Scientist: The target is the small subunit of a bacterial molybdopterin converting factor: MVKVTVKLFATLQTGRFEIRNEEFEDGVTVNDVMCKYGLTKGQVLLILINGRHADYETPLAQGDTVALFPPIGGG

The starting antibody Fv is: VH: EVQLVESGGGLVQPGGSLRLSCAASGFTFSHYEMNWVRQAPGKGLEWVANINAYDGEQYYVDSVRGRFTISRDNAKNSLYLQMNSLRAEDTAVYYCARTDYKSDTATIVGFAYWGQGTLVTVSS VL: DIQMTQSPSTLSASVGDRVTITCRASQSIHKWLAWYQQKPRKAPKLLIYKASNLQSGVPSRFSGSGSGTEFTLTISSLQPDDFATYYCQQLDMLPYTFGGGTKVEIK

Here is the predicted structure of the unmutated complex.
Amino acid sequence: MVKVTVKLFATLQTGRFEIRNEEFEDGVTVNDVMCKYGLTKGQVLLILINGRHADYETPLAQGDTVALFPPIGGG
Amino acid sequence: EVQLVESGGGLVQPGGSLRLSCAASGFTFSHYEMNWVRQAPGKGLEWVANINAYDGEQYYVDSVRGRFTISRDNAKNSLYLQMNSLRAEDTAVYYCARTDYKSDTATIVGFAYWGQGTLVTVSS
Amino acid sequence: DIQMTQSPSTLSASVGDRVTITCRASQSIHKWLAWYQQKPRKAPKLLIYKASNLQSGVPSRFSGSGSGTEFTLTISSLQPDDFATYYCQQLDMLPYTFGGGTKVEIK
């Protein structure tokens, strides 16, 4: 099990949360975290793990902070 | 057509101030993180500062922190760099550049679009 | 900050040569590296992103490889248009530091 902090930005928070501490099985990826919250690949533009750029397939480790940002649009 | 046009460069004495502008067109300016990059004569590229598209958070290279302020006006499609307490080592061509992403793979690409640059000369 | 070291600083080559430029990071940047070409008095032009992906409109003689701390840009058969200075840039984390540049000159 790995403990991670999940941060959602802007419109991703709607109906969800801003920040949450989570626990996942070993080998969890960013895509797996997104699936838990009903997020699809088209809804996320930018992924940061501990302030560093990552992609959907990047695995999470104990104590990581993952930040998810949507495409900016609408007006 | 994406365009970035810098202006405001010139000759200034050490300790002086200048404000650079970058006029953006051909894209939705408010959707993009924007950067300043400088190049001293005959030298390499140096990333200087950026401002994100989400909440306007700013980041600076250490050598300019406290002296330079990056800002944006999304209504005017404009990026700015306020440069105070200028030093000789700040002499450079200053470029504005847009950070690009591949949204389908959540991939930062780099700086695909640059302005032509504006020359800042800091000399007595 | 992540330091980026390019080698060589200057390279002399002839049209048709295979040219290899190296960029080394002071810590792992995974694959978050871009390559740029710059001609005198011009803005840089993006060539390669994410270490190995060719930017649209860039000739296929350009290629990139590497991950972690060591990366290469290769020009398989140098053309007259390729005499320029090349820069790497890490995009793993702020500040987005550039390498010192490699000038490719005509022999």

Where do they meet?

Colleague: Every structure and outcome here is computed, and none is measured. Numbering runs sequentially along each chain, with HC or LC marking antibody residues and unmarked ones belonging to the target. The heavy chain covers strand residues Leu45, Leu46, Ile47 and Phe69 and the loop around Pro70 and Ile72. The light chain meets the polar loop from Arg52 to Asp55, and both touch His53.

Scientist: What do HC Tyr101→Arg, HC Phe111→Met and LC Leu91→Thr together do to binding?

Colleague: They are predicted to enhance it, so this mutant becomes the incumbent, the design later mutations build on. HC Arg101 keeps the tyrosine's contact with Leu45 but not Leu46, LC Thr91 loses a backbone hydrogen bond to His53, and HC 111 stays off the interface. Elsewhere, HC Thr105 bonds backbone to backbone with Tyr56, HC Thr107 hydrogen-bonds to Asp55, and HC Ala106 reaches Leu45. CDR-H3 may sit better, though no single mutation can take credit.

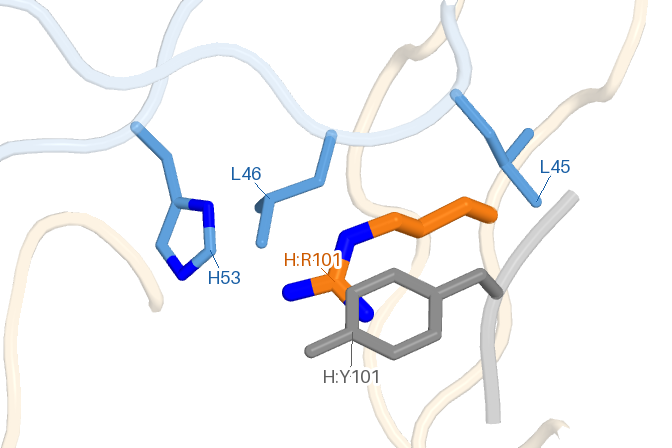
HC Tyr101→Arg near Leu45, Leu46 and His53, with the old side chain gray, the new one orange and target residues blue. Only one of the repeated predictions is pictured each time, with dashes for its possible hydrogen bonds; the description keeps to bonds found in a majority of the models.

Scientist: How does predicted affinity change with HC His31→Gln, HC Thr105→Leu and LC Asp92→Tyr?

Colleague: It falls sharply, and the mutant cannot be placed reliably. In the incumbent, HC His31 holds Ile72 and Gly73, HC Thr105 bonds to Tyr56, and LC Asp92 forms a salt bridge with Arg52. Tyrosine cannot supply that charge, which may contribute.

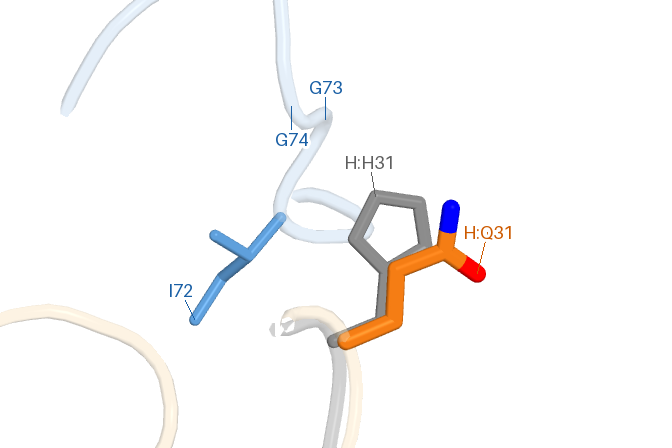
HC His31→Gln overlaid on the incumbent's pose, beside Ile72, Gly73 and Gly74.

Scientist: Where does HC Ala53→Tyr stand against the incumbent?

Colleague: Ahead in predicted binding, and it takes over. Alanine only grazes Ile72, whereas tyrosine lies against Leu46, Pro71 and Ile72 and hydrogen-bonds to the Pro70 backbone. The ring apparently covers nonpolar surface that alanine cannot reach.

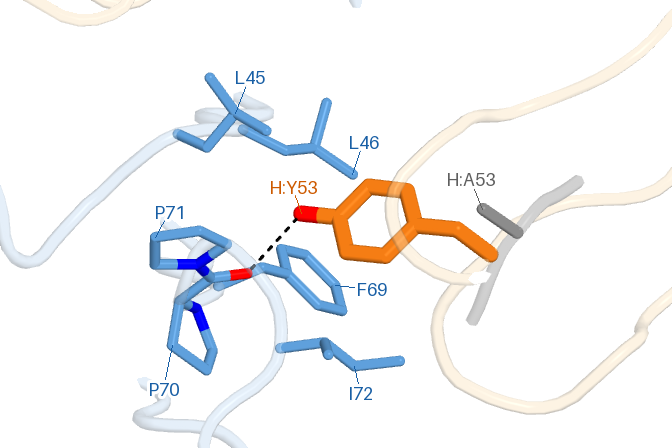
HC Ala53→Tyr among Leu46, Pro70, Pro71 and Ile72.

Scientist: Is HC Arg101→Leu with LC Ser28→Glu and LC Trp32→Lys an upgrade?

Colleague: No, it's a large predicted downgrade. HC Leu101 still touches Leu45 and Leu46 but lacks the hydrogen bond arginine makes to His53 in this incumbent. LC Glu28 loses a backbone bond to Arg52. LC Lys32 keeps its bond to the His53 backbone but not tryptophan's broad contact with His53, Ala54 and Asp55. The polar loop looks less firmly held.

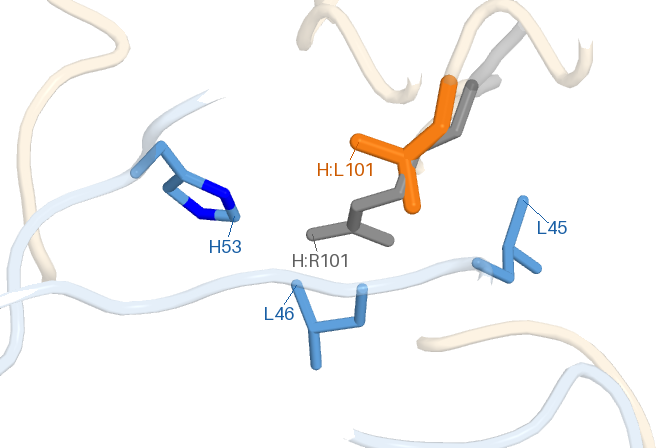
HC Arg101→Leu beside Leu45, Leu46 and His53.

Scientist: What affinity change is expected for HC Tyr53→Lys?

Colleague: A large decrease. Lysine hydrogen-bonds to the Pro71 backbone but gives up the ring's fit against Leu46, Pro71 and Ile72. HC Tyr54 picks up the Pro70 bond, so the cost probably lies in leaving that nonpolar surface uncovered.

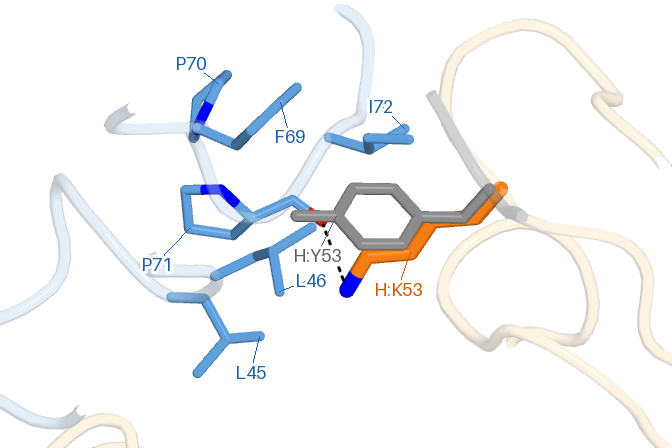
HC Tyr53→Lys near Leu46, Pro70, Pro71 and Ile72.

Scientist: What does HC Asp104→Phe do to binding?

Colleague: It is predicted to impair it badly. Both side chains merely brush Lys41 and Tyr56. HC Arg101 slips off Leu46 while HC His31 gains a bond to the Ile72 backbone, which hardly explains so large a drop.

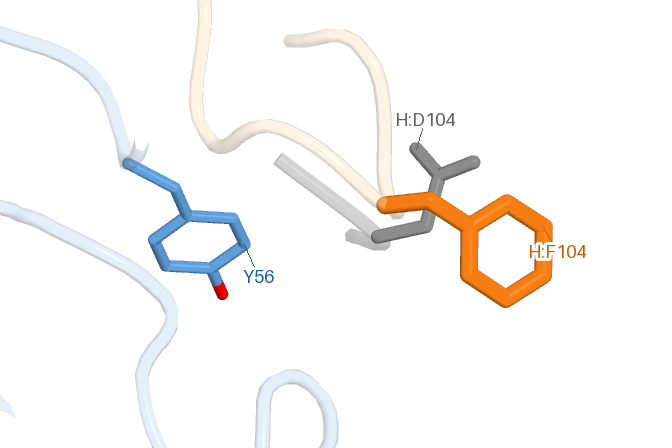
HC Asp104→Phe next to Tyr56.

Scientist: How does predicted affinity respond to HC Ser103→Phe, LC Trp32→His and LC Asp92→Thr?

Colleague: It falls. HC Phe103, like serine, makes little contact. The light-chain replacements keep bonds to the His53 backbone, but tryptophan's broad cover and the Arg52 salt bridge disappear. New hydrogen bonds from LC Gln27 to Arg52 and LC Tyr96 to His53 apparently don't compensate.

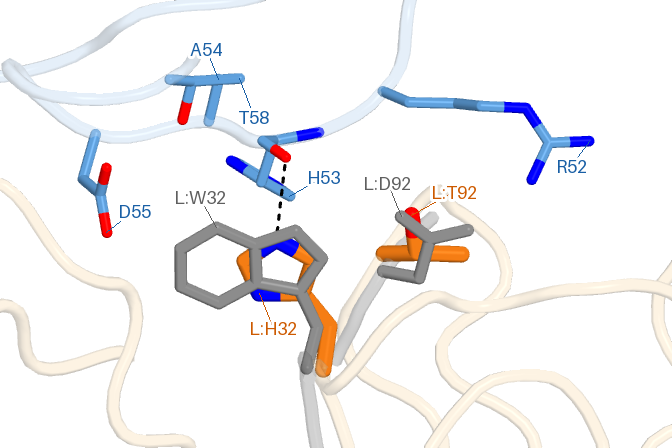
LC Trp32→His and LC Asp92→Thr along Arg52, His53, Ala54 and Asp55.

Scientist: Where does the mutant with HC Tyr53→Ser, HC Tyr54→Ile and LC Tyr96→Glu stand?

Colleague: Far behind the incumbent in the predictions. HC Ser53 only skims Ile72 and Gly73, HC Ile54 keeps Phe69 but loses Leu46, and LC Glu96 all but leaves His53. Removing these rings probably thins the contact on both sides of the site.

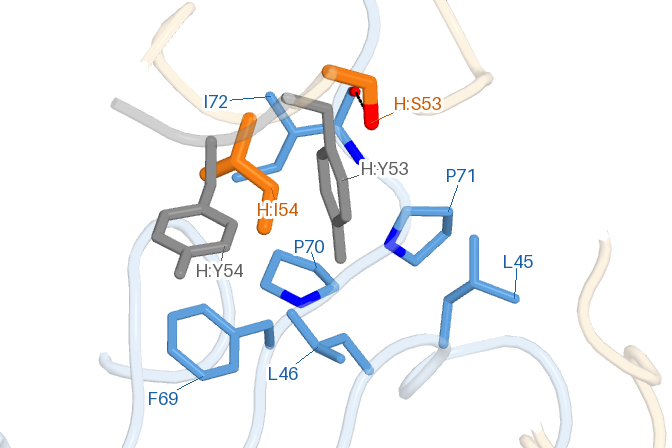
HC Tyr53→Ser and HC Tyr54→Ile facing Leu46, Phe69, Pro70 and Ile72.

Scientist: Are HC Ser30→Trp, HC His31→Trp and HC Arg101→Ile an upgrade?

Colleague: No, a predicted downgrade. HC Trp30 newly reaches Ile72 and Gly73, but HC Trp31 loses most of histidine's contact with Ile72. HC Ile101 retains Leu45 and Leu46 without bonding to His53, and LC Lys50 loses a salt bridge to Glu57. The added bulk seems not to repay those losses.

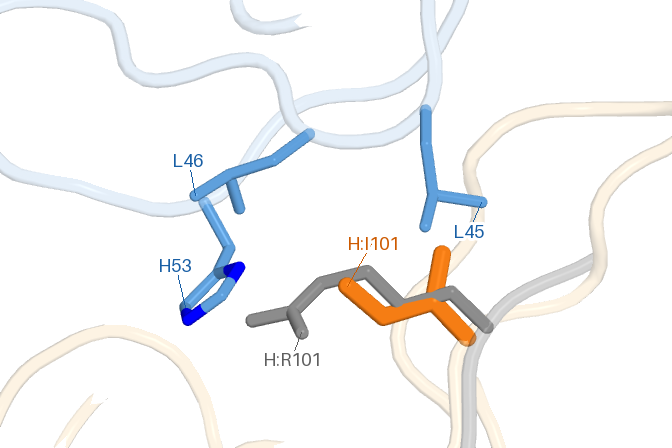
HC Arg101→Ile beside Leu45, Leu46 and His53.

Scientist: What affinity change is expected from HC Tyr53→Glu, HC Tyr54→Arg and HC Ser103→Arg?

Colleague: An increase, making this the incumbent. HC Glu53 keeps only Ile72, but HC Arg54 holds Leu46 and Phe69 as tyrosine did, adds Ile72 and takes over the Pro70 backbone bond. HC Arg103 lies against Leu45 and Pro71, beyond serine's slight contacts. Arginine has a long nonpolar stem and a hydrogen-bonding tip, so these neighbours plausibly replace the lost ring, though the mutations aren't tested separately.

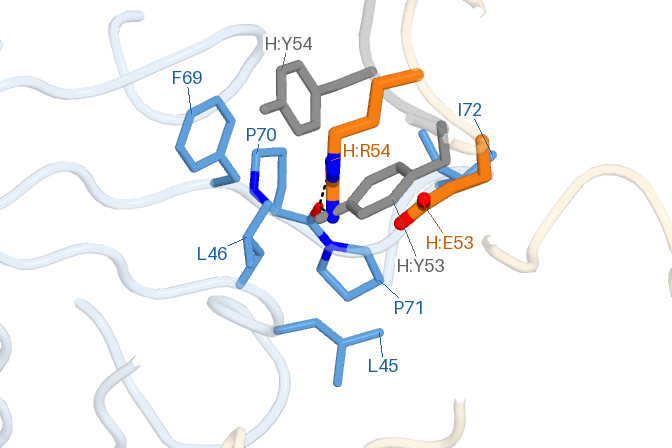
HC Tyr54→Arg and HC Tyr53→Glu near Leu46, Phe69, Pro70 and Ile72.

Scientist: What do HC Ser30→Tyr, HC Arg54→Tyr and HC Thr107→Glu do to binding?

Colleague: They severely impair it in the prediction. HC Tyr30 gains contact with Ile72, and HC Tyr54 preserves arginine's contacts. But HC Glu107 replaces a hydrogen bond to Asp55 with a nearby negative charge, making repulsion the likeliest cause. LC Lys50 also loses Glu57.

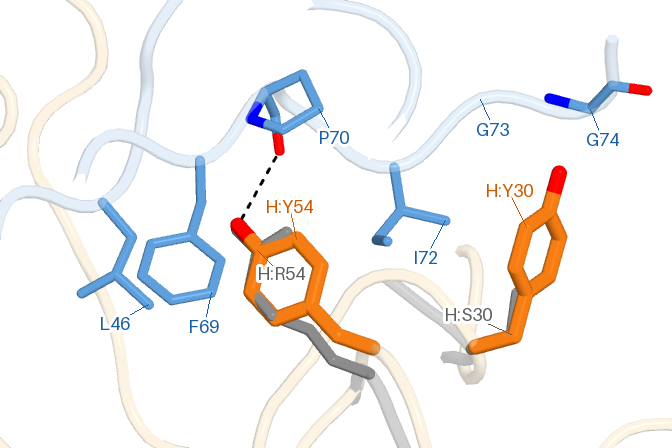
HC Arg54→Tyr and HC Ser30→Tyr around Leu46, Phe69, Pro70 and Ile72.

Scientist: How does predicted affinity change with HC Arg103→Phe, LC Gln27→Gly and LC Tyr96→Ile?

Colleague: It falls steeply, with no dependable binding arrangement. The mutations remove HC Arg103 from Leu45 and Pro71, LC Tyr96 from His53, and LC Gln27 from the fringe of Arg52. Which loss matters is unclear.

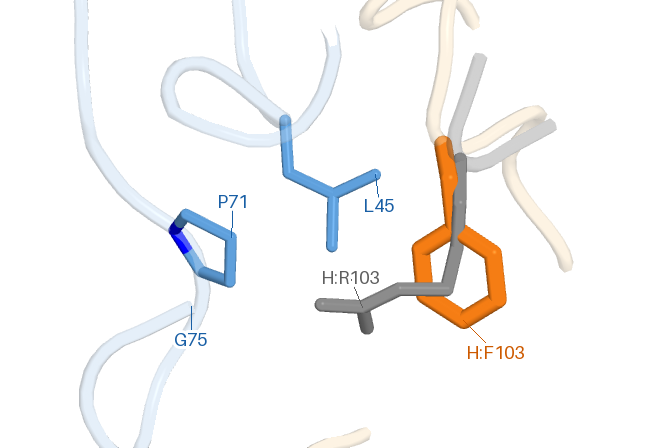
HC Arg103→Phe superimposed on the incumbent's pose, near Leu45, Pro71 and Gly75.

Scientist: Where do HC Arg101→His, HC Ile108→Leu and LC Ile29→Phe leave the design?

Colleague: Far behind the incumbent in computed binding. HC His101 keeps Leu45, HC Leu108 keeps His53, and LC 29 stays marginal to Arg52. The visible loss is arginine's hydrogen bond to His53, perhaps because histidine is shorter, though that may not explain the whole drop.

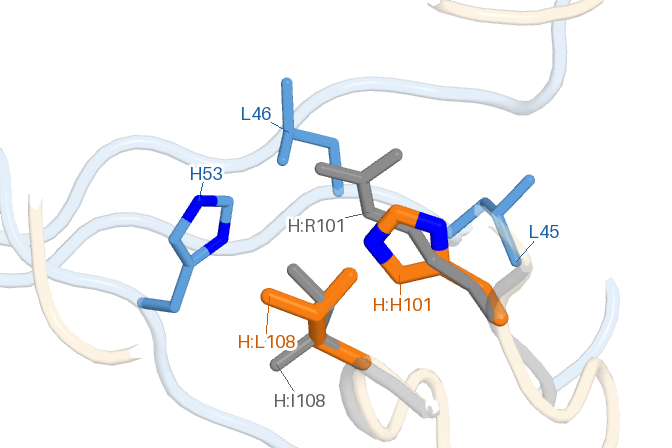
HC Arg101→His and HC Ile108→Leu by Leu45, Leu46 and His53.

Scientist: Is HC Arg101→Glu with HC Ile108→Tyr and LC Ser28→Glu an upgrade?

Colleague: No, it's a major predicted downgrade, and its placement is uncertain. HC Arg101 and HC Ile108 both meet His53 in the incumbent, while LC Ser28 bonds to Arg52 through its backbone. Reversing a charge and adding bulk around His53 may disrupt that fit.

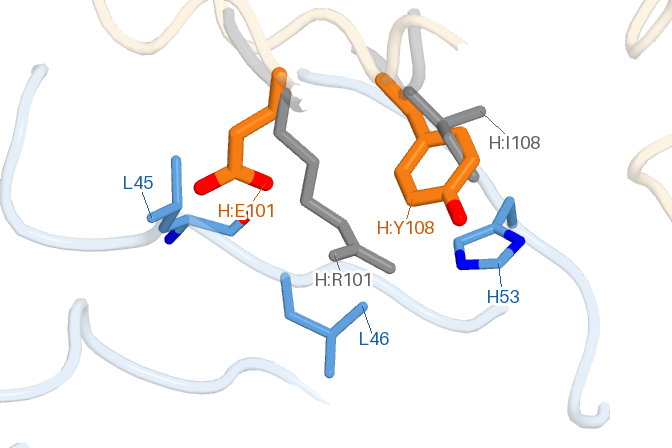
HC Arg101→Glu and HC Ile108→Tyr overlaid on the incumbent's pose, near Leu45, Leu46 and His53.

Scientist: What affinity change is expected for HC Asp104→Asn, HC Thr107→Gly and LC Tyr96→Arg?

Colleague: A large decrease, with no trustworthy structure to inspect. Glycine lacks the hydroxyl HC Thr107 offers Asp55, and arginine replaces the ring resting on His53. Either could matter, as could altering the peripheral HC Asp104.

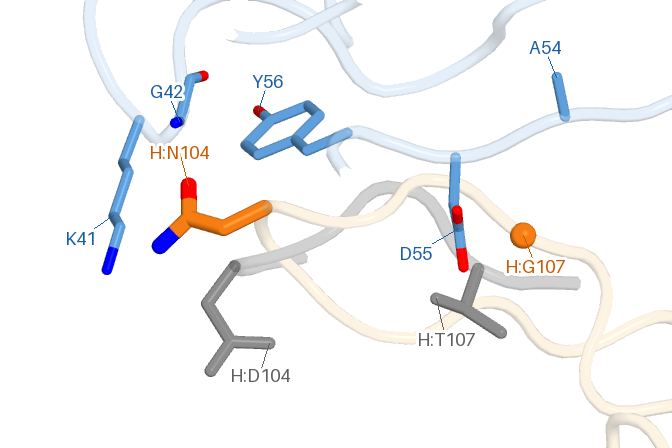
HC Thr107→Gly and HC Asp104→Asn set on the incumbent's pose, near Lys41, Asp55 and Tyr56.

Scientist: What do HC Ile108→Leu, LC Trp32→Ser and LC Thr91→Ser do to binding?

Colleague: They are predicted to impair it greatly, leaving the docking unresolved. All the original residues contact His53. Serine is far too small to span His53 to Asp55 as tryptophan does, so that mutation is a natural suspect.

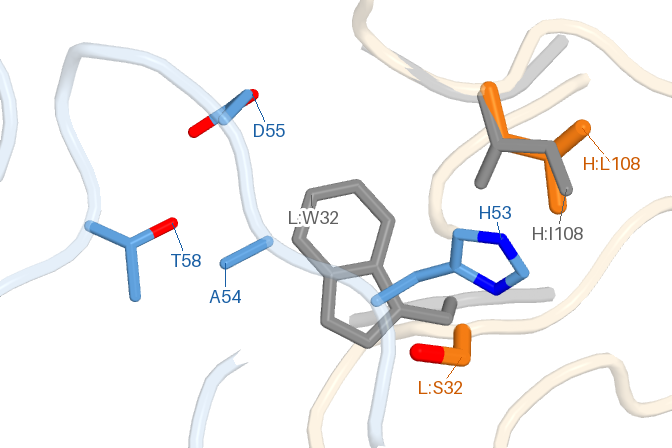
LC Trp32→Ser and HC Ile108→Leu superimposed on the incumbent's pose, beside His53, Ala54 and Asp55.

Scientist: How does predicted affinity change with LC Lys50→Thr?

Colleague: It falls sharply. Lysine forms salt bridges with Asp55 and Glu57, while short, neutral threonine makes no lasting contact. LC Lys31 steps in at Asp55, but HC Arg54 and HC Arg101 lose their bonds to Pro70 and His53. The charge at LC 50 seems to steady the wider interface.

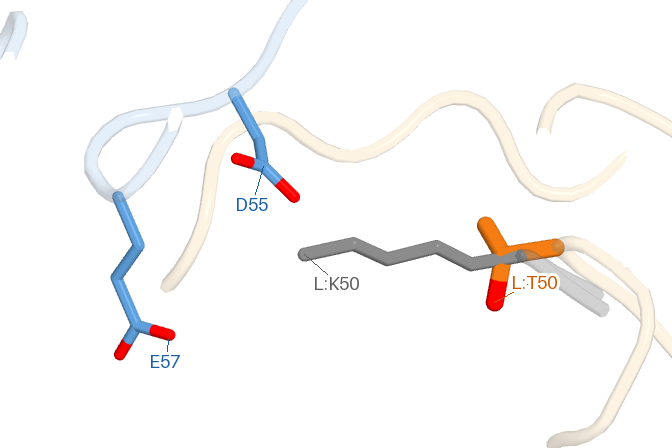
LC Lys50→Thr opposite Asp55 and Glu57.

Scientist: Which design comes out best overall?

Colleague: The one carrying HC Glu53, HC Arg54, HC Arg101, HC Arg103, HC Met111 and LC Thr91. It is predicted to bind far better than the start, with a confidently modelled interface: VH: EVQLVESGGGLVQPGGSLRLSCAASGFTFSHYEMNWVRQAPGKGLEWVANINERDGEQYYVDSVRGRFTISRDNAKNSLYLQMNSLRAEDTAVYYCARTDRKRDTATIVGMAYWGQGTLVTVSS VL: DIQMTQSPSTLSASVGDRVTITCRASQSIHKWLAWYQQKPRKAPKLLIYKASNLQSGVPSRFSGSGSGTEFTLTISSLQPDDFATYYCQQTDMLPYTFGGGTKVEIK

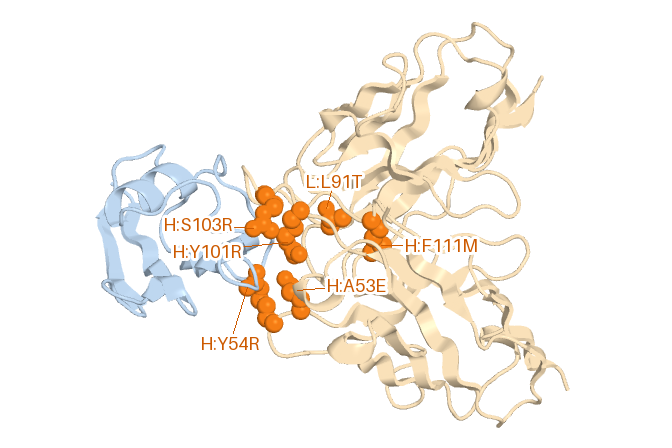
The final complex, with the target pale blue, the binder pale orange and side chains that differ from the start as orange spheres.

Scientist: So what does this target want from a binder?

Colleague: The predictions favor covering the nonpolar patch from Leu45 and Leu46 across to Phe69, Pro71 and Ile72, with a hydrogen bond to the Pro70 backbone. Tyrosine at HC 53 can do much of this, as can arginines at HC 54 and HC 103 alongside HC Glu53. HC Arg101 links Leu45 to His53, while HC Thr105 and HC Ala106 hold Tyr56.

At the polar loop they favor complementary charges, with LC Lys50 facing Asp55 and Glu57 and LC Asp92 facing Arg52. They also favor the hydroxyl of HC Thr107 at Asp55, and LC Trp32, LC Tyr96 and HC Ile108 enclosing His53.

The single mutations argue against threonine at LC 50, phenylalanine at HC 104, and swapping HC Tyr53 for lysine. Less certainly, since they come from combined mutations, the predictions disfavor an acid beside Asp55, replacing HC Arg101, and giving up the rings around His53.